# Side-chain edits in a nanobody against a bacterial 14.7 kDa ribonuclease H-like protein

Target, the 14.7 kDa ribonuclease H-like protein: MTLTIHIDGAARGNPGPAAFAAVFLQDGQLLLEEKQFVGKTTNNVAEYLALLHALRRAAQMGARRLHIFSDSELLVRQMTGVYQVRDPKLRQLYEQAQELVRQFEEVRLTHVPRKQNRQADKLCNQALDEAERLGLTDHHPS

Starting nanobody, numbered sequentially along the chain: QVQLQESGGGLVQAGGSLRLSCAASGNIFIYAYMGWYRQAPGKEREFVAAINFDGDTNYADSVKGRFTISRDNAKNTVYLQMNSLKPEDTAVYYCASLSPDYWGQGTQVTVSS

Here is the predicted structure of the unmutated complex.
Amino acid sequence: MTLTIHIDGAARGNPGPAAFAAVFLQDGQLLLEEKQFVGKTTNNVAEYLALLHALRRAAQMGARRLHIFSDSELLVRQMTGVYQVRDPKLRQLYEQAQELVRQFEEVRLTHVPRKQNRQADKLCNQALDEAERLGLTDHHPS
Amino acid sequence: QVQLQESGGGLVQAGGSLRLSCAASGNIFIYAYMGWYRQAPGKEREFVAAINFDGDTNYADSVKGRFTISRDNAKNTVYLQMNSLKPEDTAVYYCASLSPDYWGQGTQVTVSS
Repeated sequence: MTLTIHIDGAARGNPGPAAFAAVFLQDGQLLLEEKQFVGKTTNNVAEYLALLHALRRAAQMGARRLHIFSDSELLVRQMTGVYQVRDPKLRQLYEQAQELVRQFEEVRLTHVPRKQNRQADKLCNQALDEAERLGLTDHHPS
Repeated sequence: QVQLQESGGGLVQAGGSLRLSCAASGNIFIYAYMGWYRQAPGKEREFVAAINFDGDTNYADSVKGRFTISRDNAKNTVYLQMNSLKPEDTAVYYCASLSPDYWGQGTQVTVSS
């Protein structure tokens, strides 16, 4: 089983309220859309949480080969060994992601412009809008 | 689909302790922001405590130092340890996972003087 996955992570502030999203497709057909508010963190952490979630979910679905699209150039370059991961928090997430990658026959990670990642971006914004409306951000907790 | 079920409420004397549990079922993600909220009769629902994806916590001023939120991702469970309880803590307590919105049905906590 081969999956195509579009991921996105977003934060409103750095750090700020953050969410991730993943869109799962097989043979061009939508299988699943997921979004999750995660609390306060940075954009880069949220992007890694999207990747970690996508990898775990794909394993649960029985996928053996993945093609993952991200609009985070930093994430893609770090995961493909082009950039070093120096930040201790990102390094911890990076190492978890690399461990999960080893469970698949193949994982391809491709950077795409935001225009080619619109559904994942939309889901992230929906998660953030819902969290803000319900007063769950640090700005207005009740 | 996610379902949240609170337990551990009850009647307790002021100064006592209770531990609330929130068991999640379905496809809840281990990175979810989880929270406890409460609503007393005639009042608006208010924030009590929350735990971030990475274990960092946040508390309402009225409960700081008395309540502790924690999570056990292996059991899909969030806890609220409530110590030094006051009559003002009397409320229905709700567990929530937000965005997407999932709320439990609530558990009654009654603190007698």

All structures and binding effects here are model predictions, and experiments might show otherwise.

## 1. Positions 31, 54 and 99

The starting nanobody is the first reference. This variant has alanine in place of Tyr31 (CDR1), serine in place of Asp54 (CDR2) and threonine in place of Ser99 (CDR3). Tyr31 lies against target Phe20, Leu49 and Leu52 and hydrogen-bonds to Arg56. Asp54 forms a salt bridge with target Lys89, while Ser99 hydrogen-bonds to target Gln36, Phe37, Ala127 and Glu130.

With these edits, predicted binding appears greatly diminished, and no reliable pose emerges. Losing the ring, losing the charge or crowding the serine's site could each be responsible.

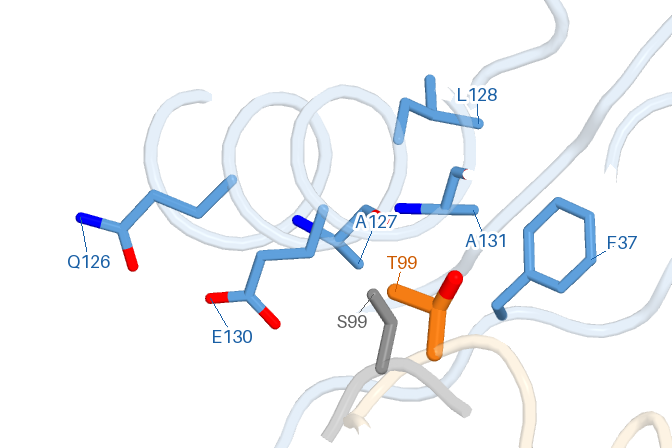
Threonine in place of Ser99, laid onto the reference pose near target Phe37, Ala127 and Glu130, with the old side chain gray, the new one orange and target residues blue. Throughout, dashed lines are the polar contacts of just the one model drawn; the discussion ignores those that don't recur across predictions.

## 2. Positions 31, 97 and 100

This variant has glycine in place of Tyr31, and arginine in place of both Ser97 and Pro100 in CDR3. Unlike the closely packed tyrosine, Ser97 only grazes target Gln36, and Pro100 only brushes target Lys35, Gln36 and Glu130.

Its predicted grip is far looser, and its placement uncertain. Glycine probably leaves the target's hydrophobic patch uncovered, and the long arginines may fit poorly.

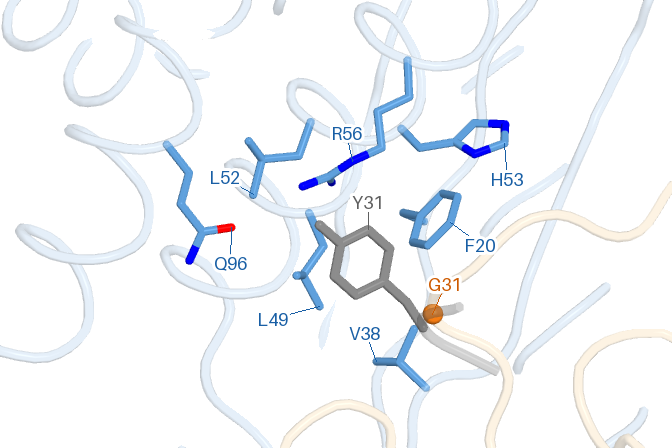
Glycine in place of Tyr31, overlaid on the reference pose beside target Phe20, Leu49, Leu52 and Arg56.

## 3. Positions 31, 33 and 98

The edits are isoleucine in place of Tyr31, histidine in place of Tyr33 (CDR1) and phenylalanine in place of Leu98 (CDR3). Tyr33 lies along the target strand from Phe37 to Gly39, bonding backbone to backbone with Phe37. Leu98 meets target Leu134 and Leu136.

The predicted outcome is a large loss of engagement, without a dependable pose. Isoleucine lacks tyrosine's flat ring and hydroxyl, so hydrophobicity alone may not suffice at position 31, although the other edits cloud this reading.

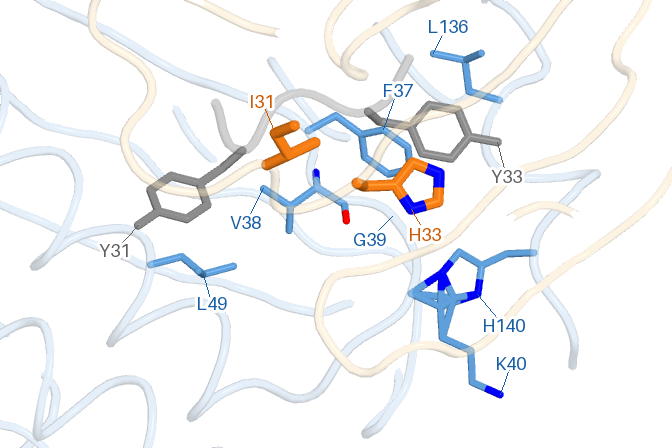
Histidine in place of Tyr33 and isoleucine in place of Tyr31, with target Phe37, Val38, Gly39 and Leu49.

## 4. Positions 29, 32 and 52

CDR1 receives lysine in place of Phe29 and serine in place of Ala32, and CDR2 receives glutamate in place of Asn52. Phe29 touches target Gln36 and His53, Ala32 touches target Gln36, and Asn52 rests on target Gly39.

This variant is predicted to be a much weaker binder than the reference, and cannot be placed reliably. Every edit adds polarity at a packing contact, where shedding water may cost more than it returns.

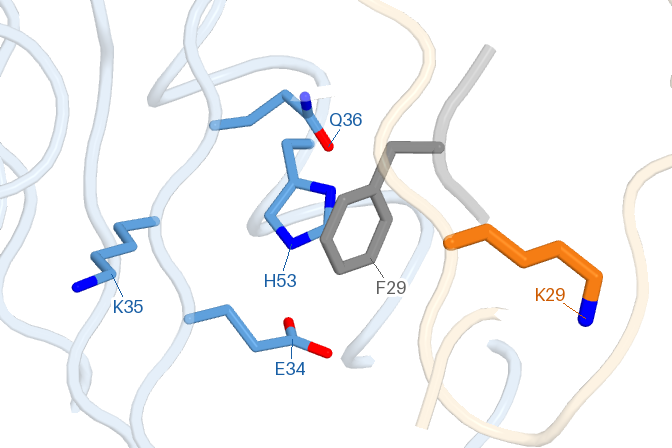
Lysine in place of Phe29, overlaid on the reference pose near target Gln36 and His53.

## 5. Positions 29, 33 and 99

Here there is asparagine in place of Phe29, phenylalanine in place of Tyr33 and tryptophan in place of Ser99. Phe29 and Tyr33 pack along the target's strand, while Ser99 bonds both to that strand and to the helix carrying target Ala127.

Under these edits, predicted binding is much worse, and the pose is unresolved. Tryptophan may be too bulky for the serine's site, though the CDR1 edits cannot be excluded.

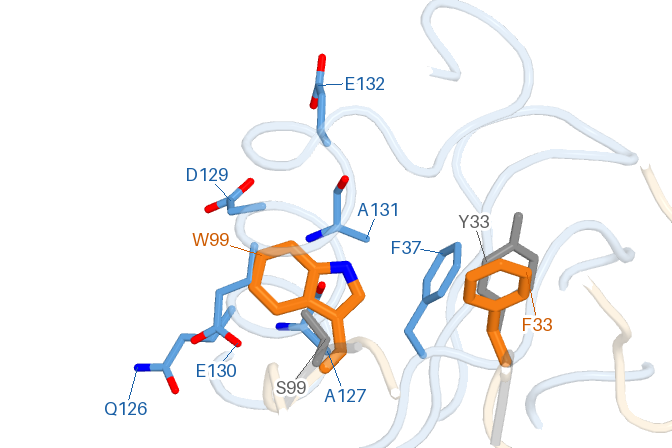
Tryptophan in place of Ser99 and phenylalanine in place of Tyr33, overlaid on the reference pose near target Phe37, Ala127 and Glu130.

## 6. Positions 33, 54 and 101

This variant has serine in place of Tyr33, asparagine in place of Asp54 and arginine in place of Asp101 (CDR3). Tyr33 covers the target strand, Asp54 pairs with target Lys89, and Asp101 just reaches target Leu134.

Predicted binding appears sharply diminished, with no credible pose. Serine offers little packing surface and neutral asparagine cannot form a salt bridge, so either could contribute.

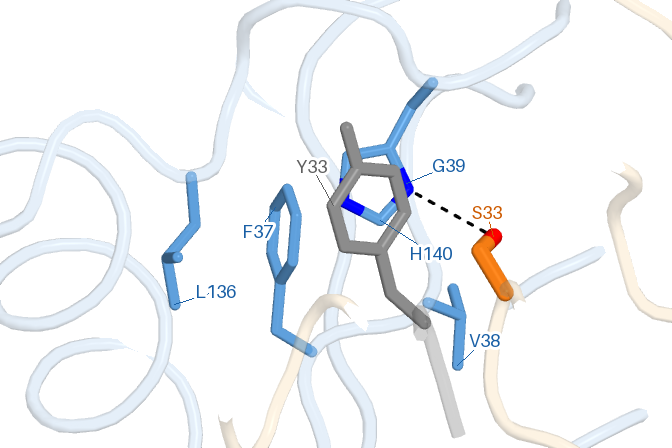
Serine in place of Tyr33, with target Phe37, Val38 and Gly39.

## 7. Positions 27, 33 and 53

The edits are aspartate in place of Asn27 (CDR1), tryptophan in place of Tyr33 and methionine in place of Phe53 (CDR2). Asn27 touches target Arg57, and Tyr33 lies on the strand. Phe53 bonds through its backbone to target Val38 and packs among Val38, Thr41, Val45, Leu49 and Lys89.

The modelled grip is far looser, and the arrangement uncertain. Flexible methionine may fill this hydrophobic site less well than a ring, and tryptophan may be too wide at position 33.

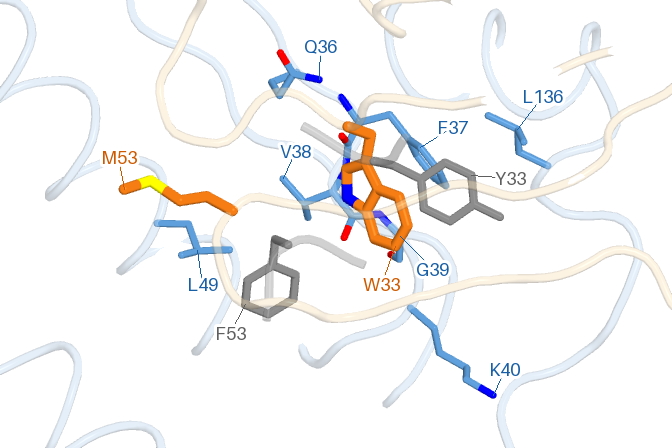
Tryptophan in place of Tyr33 and methionine in place of Phe53, with target Phe37, Val38, Gly39 and Leu49.

## 8. Positions 52, 53 and 98

This variant has serine in place of Asn52, tryptophan in place of Phe53 and isoleucine in place of Leu98. The old residues rest, respectively, on target Gly39, the site around target Val45 and Leu49, and target Leu134 and Leu136.

The predicted outcome is an improvement in engagement, and this variant becomes the reference. Trp53 keeps the backbone bond to target Val38 and reaches Leu93, while leaving Thr41. Ser52 makes only glancing contact, and Ile98 retains its predecessor's partners. Fuller hydrophobic packing by the larger ring is a plausible explanation, although that edit is not isolated.

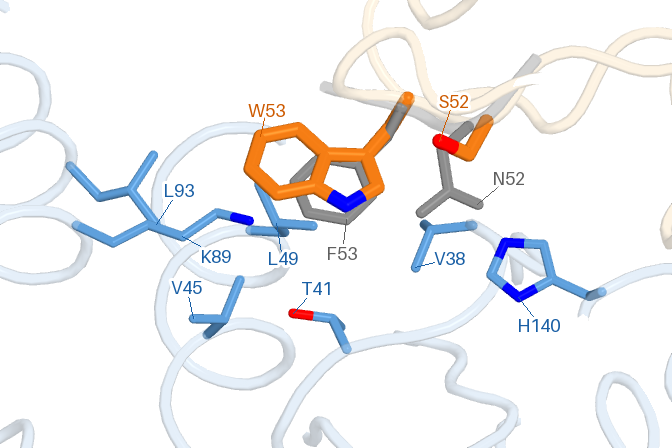
Tryptophan in place of Phe53 and serine in place of Asn52, with target Val38, Val45, Leu49, Lys89 and Leu93.

## 9. Positions 28, 31 and 97

The edits are glycine in place of Ile28 (CDR1), methionine in place of Tyr31 and leucine in place of Ser97. Ile28 touches target His53, which Tyr31 now also contacts alongside its earlier partners. Ser97 skims target Gln36.

The variant is a much weaker predicted binder than the reference, with no trustworthy pose. Methionine cannot reproduce the hydroxyl's bonding, and glycine may make CDR1 too flexible.

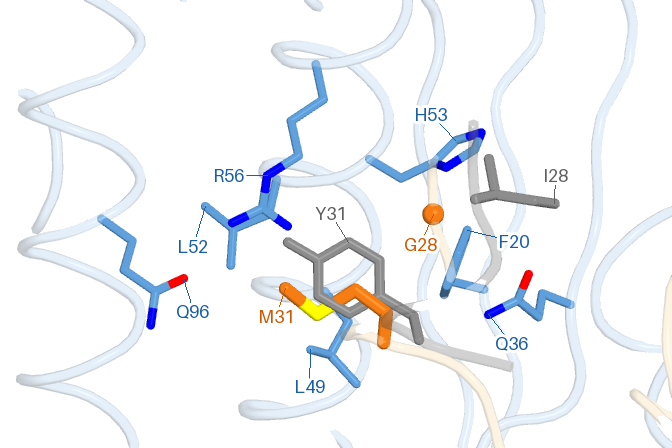
Methionine in place of Tyr31 and glycine in place of Ile28, with target Phe20, Leu49, His53 and Arg56.

## 10. Positions 28, 33 and 52

Here there is valine in place of Ile28, phenylalanine in place of Tyr33 and arginine in place of Ser52. Ile28 meets target His53, Tyr33 covers the strand and target Leu136, and Ser52 lightly touches target Val38 and Gly39.

Under these edits, computed binding is much worse. Val28 keeps its contact, but Arg52, while bonding to the backbone of target Lys40, brings positive charge close to Lys89. Phe33 and Trp53 lose their backbone bonds to the target strand. Arginine's charge and bulk may be pushing the loops out of register.

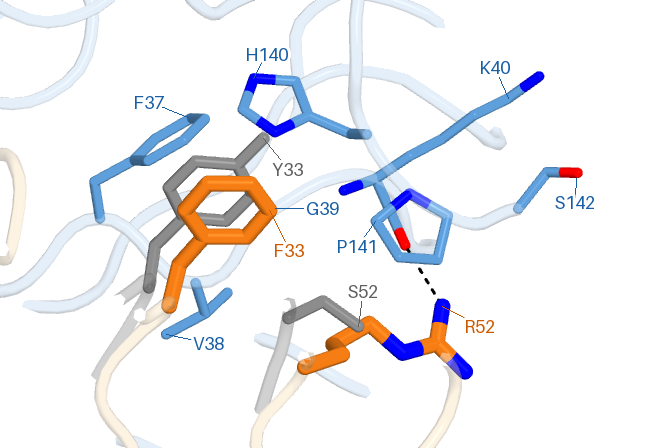
Phenylalanine in place of Tyr33 and arginine in place of Ser52, with target Phe37, Val38, Gly39 and Lys40.

## 11. Positions 27, 31 and 100

This variant has valine in place of Asn27, arginine in place of Tyr31 and phenylalanine in place of Pro100. Asn27 now touches target Gln60, Tyr31 packs beside target Arg56, and Pro100 rests on target Lys35 and Gln36.

Predicted binding appears greatly diminished, and no clear pose forms. Arginine at position 31 would face leucines and another arginine, probably a poor environment for it.

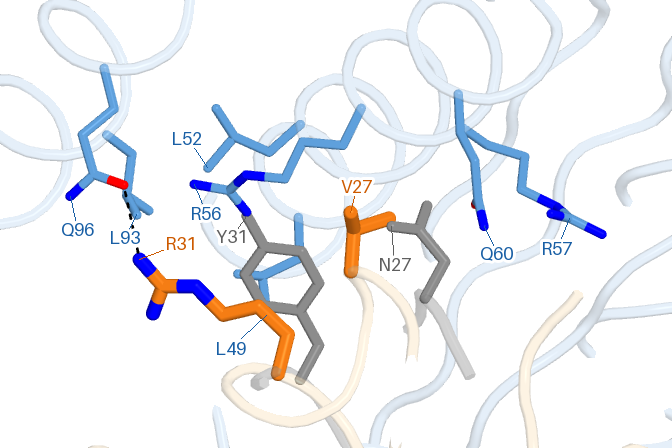
Arginine in place of Tyr31 and valine in place of Asn27, with target Leu49, Leu52, Arg56 and Gln60.

## 12. Positions 27, 33 and 98

The edits are arginine in place of Asn27, phenylalanine in place of Tyr33 and valine in place of Ile98. Asn27 touches target Gln60, Tyr33 covers the strand, and Ile98 meets target Leu134 and Leu136.

The predicted grip is tighter than before, and this variant becomes the reference. Arg27 forms a salt bridge with target Glu34 and hydrogen-bonds to Gln36 and the Lys35 backbone. Ile28 shifts onto target Arg56, Arg57 and Gln60, while Val98 keeps both leucine contacts. The new polar network is the likeliest source of the gain. Phe33 retains the backbone bond here, suggesting that it does not alone explain the losses in variants 5 and 10.

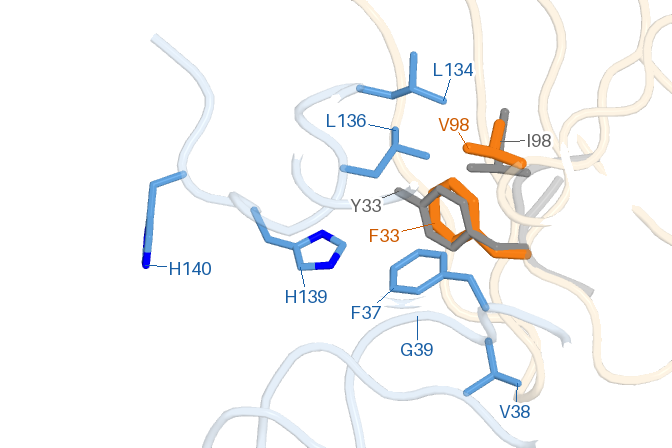
Phenylalanine in place of Tyr33 and valine in place of Ile98, with target Phe37, Val38, Leu134 and Leu136.

## 13. Positions 33, 58 and 98

This variant has tyrosine in place of Phe33, tyrosine in place of Asn58 (CDR2) and leucine in place of Val98. Phe33 packs against target Phe37, Val38 and Leu136, Asn58 grazes target His139, and Val98 touches target Leu134 and Leu136.

The predicted outcome is an improvement, making this the reference. Tyr33 regains target Gly39 and hydrogen-bonds to His139, while Tyr58 lies against target His139, His140 and Pro141. Leu98 keeps only target Leu136, and Ser99 trades its hydrogen bond with target Glu130 for one with Gln36. The tyrosines may help by holding the target's C-terminal tail.

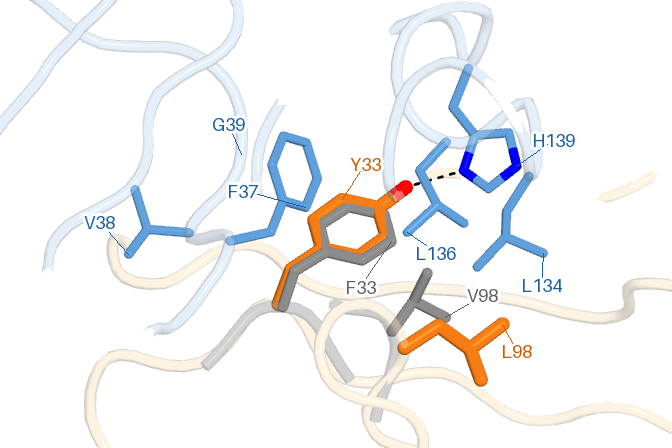
Tyrosine in place of Phe33 and leucine in place of Val98, with target Phe37, Gly39, Leu136 and His139.

## 14. Positions 28, 57 and 100

The edits are asparagine in place of Ile28, tyrosine in place of Thr57 (CDR2) and tryptophan in place of Pro100. Ile28 packs against target His53, Arg56, Arg57 and Gln60. Thr57 bonds backbone to backbone with target Ser142, and Pro100 touches target Gln36.

This variant is predicted to bind far more weakly than the reference. Tyr57 preserves the backbone bond and Trp100 touches target Lys35, but Asn28 makes no lasting contact and Arg27 loses its salt bridge. Losing the isoleucine's packing, or adding bulk near target Lys35, may unseat this end of CDR1.

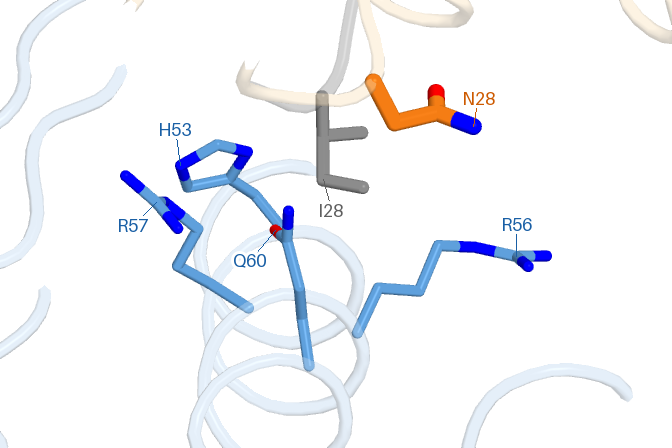
Asparagine in place of Ile28, with target His53, Arg56, Arg57 and Gln60.

## 15. Positions 26, 33 and 58

Here there is lysine in place of Gly26 (CDR1), isoleucine in place of Tyr33 and phenylalanine in place of Tyr58. Gly26 brushes target Arg57, Tyr33 spans the target's strand and His139, and Tyr58 covers its tail.

Under these edits, predicted binding is much worse, with no settled pose. Branched isoleucine probably cannot lie along the strand as a ring does, and lysine may repel target Arg57.

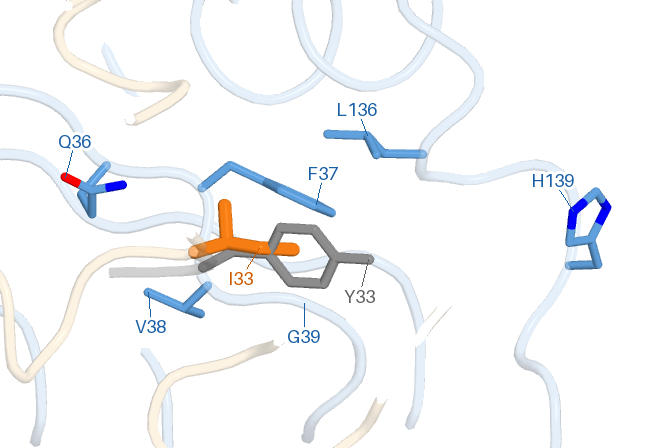
Isoleucine in place of Tyr33, with target Phe37, Val38, Leu136 and His139.

## 16. Positions 31, 98 and 99

This variant has methionine in place of Tyr31, tryptophan in place of Leu98 and asparagine in place of Ser99. Tyr31 occupies its hydrophobic patch, Leu98 touches target Leu136, and Ser99 sits between target Phe37, Ala127 and Ala131.

Modelled binding appears severely diminished, and the pose is unreliable. Besides the lost tyrosine, both CDR3 edits add bulk where space may be short.

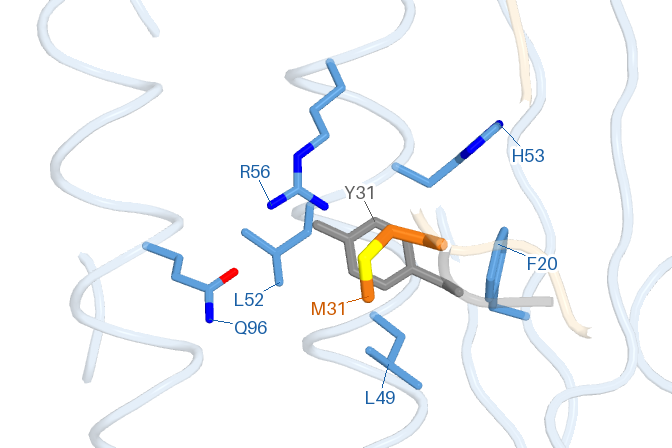
Methionine in place of Tyr31, with target Phe20, Leu49, Leu52 and Arg56.

## 17. Positions 27, 30 and 53

The edits are serine in place of Arg27, aspartate in place of Ile30 (CDR1) and serine in place of Trp53. Arg27 pairs with target Glu34, Ile30 rests on target Arg56, and Trp53 packs among target Val45, Leu49 and Leu93.

The predicted grip is far looser, with no convincing pose. Any attraction between aspartate and target Arg56 seems insufficient to offset the lost salt bridge and ring.

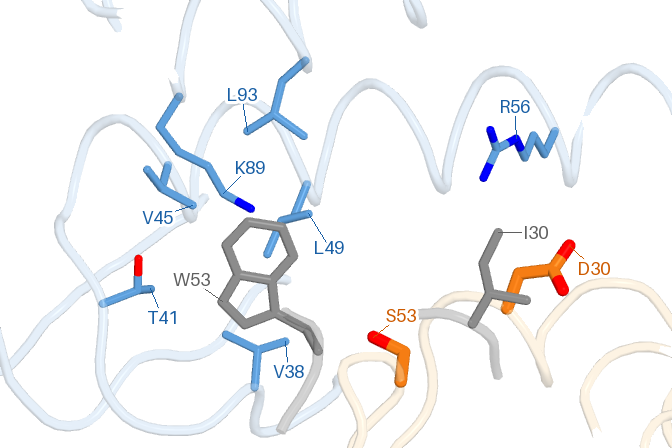
Serine in place of Trp53 and aspartate in place of Ile30, with target Val45, Leu49, Arg56 and Leu93.

## 18. Positions 31, 32 and 97

This variant has alanine in place of Tyr31, valine in place of Ala32 and alanine in place of Ser97. Tyr31 covers target Phe20, Leu49 and Leu52. Ala32 touches target Gln36, to which Ser97 now hydrogen-bonds.

The computed outcome is a large loss, and the placement is uncertain. The missing ring is again a likely cause, though crowding or lost bonding at target Gln36 could contribute.

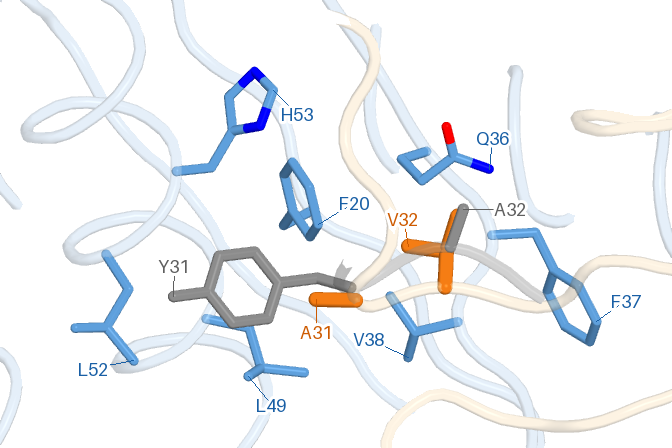
Alanine in place of Tyr31 and valine in place of Ala32, overlaid on the reference pose near target Phe20, Gln36 and Leu49.

## What the target wants from a binder

Variant 13 is the best overall, with a confidently modelled interface and much stronger predicted binding than the start. It carries forward Arg27, Ser52, Trp53 and Tyr58, while positions 33 and 98 have returned to their original residues.

Its sequence is: QVQLQESGGGLVQAGGSLRLSCAASGRIFIYAYMGWYRQAPGKEREFVAAISWDGDTYYADSVKGRFTISRDNAKNTVYLQMNSLKPEDTAVYYCASLSPDYWGQGTQVTVSS

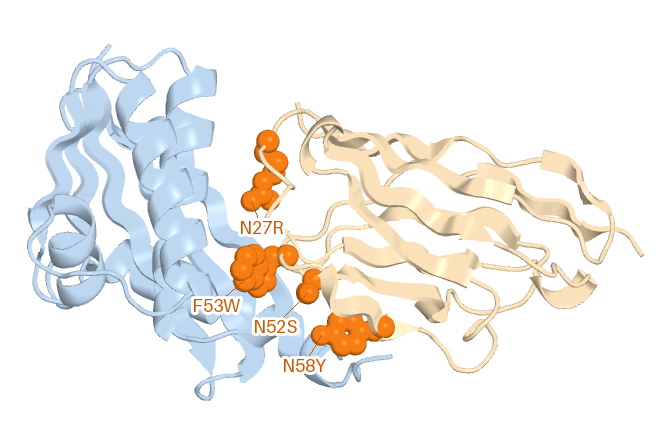
The whole final complex, with the target pale blue, the binder pale orange and side chains that differ from the start as orange spheres.

Because edits always come in groups, each preference is an inference. The predictions favor a binder that pairs with the target's strand at Phe37 and Val38 through the backbones of its positions 33, 53 and 99, and sets aromatic rings alongside. These are tyrosine at 31 against target Phe20, Leu49 and Leu52, tryptophan at 53 reaching target Leu93, and tyrosine at 33, where phenylalanine can be tolerated. At the edges, they favor binder Arg27 opposite target Glu34, Asp54 opposite target Lys89, Ile28 on the helix around target Arg56, and Tyr58 on the target's tail. Small residues suit binder positions 32, 52, 97 and 99, and leucine, isoleucine or valine suits 98.

The predictions argue against replacing binder Tyr31, removing the ring at 53, placing a long charged residue at 52, or enlarging CDR3 positions 97 to 100.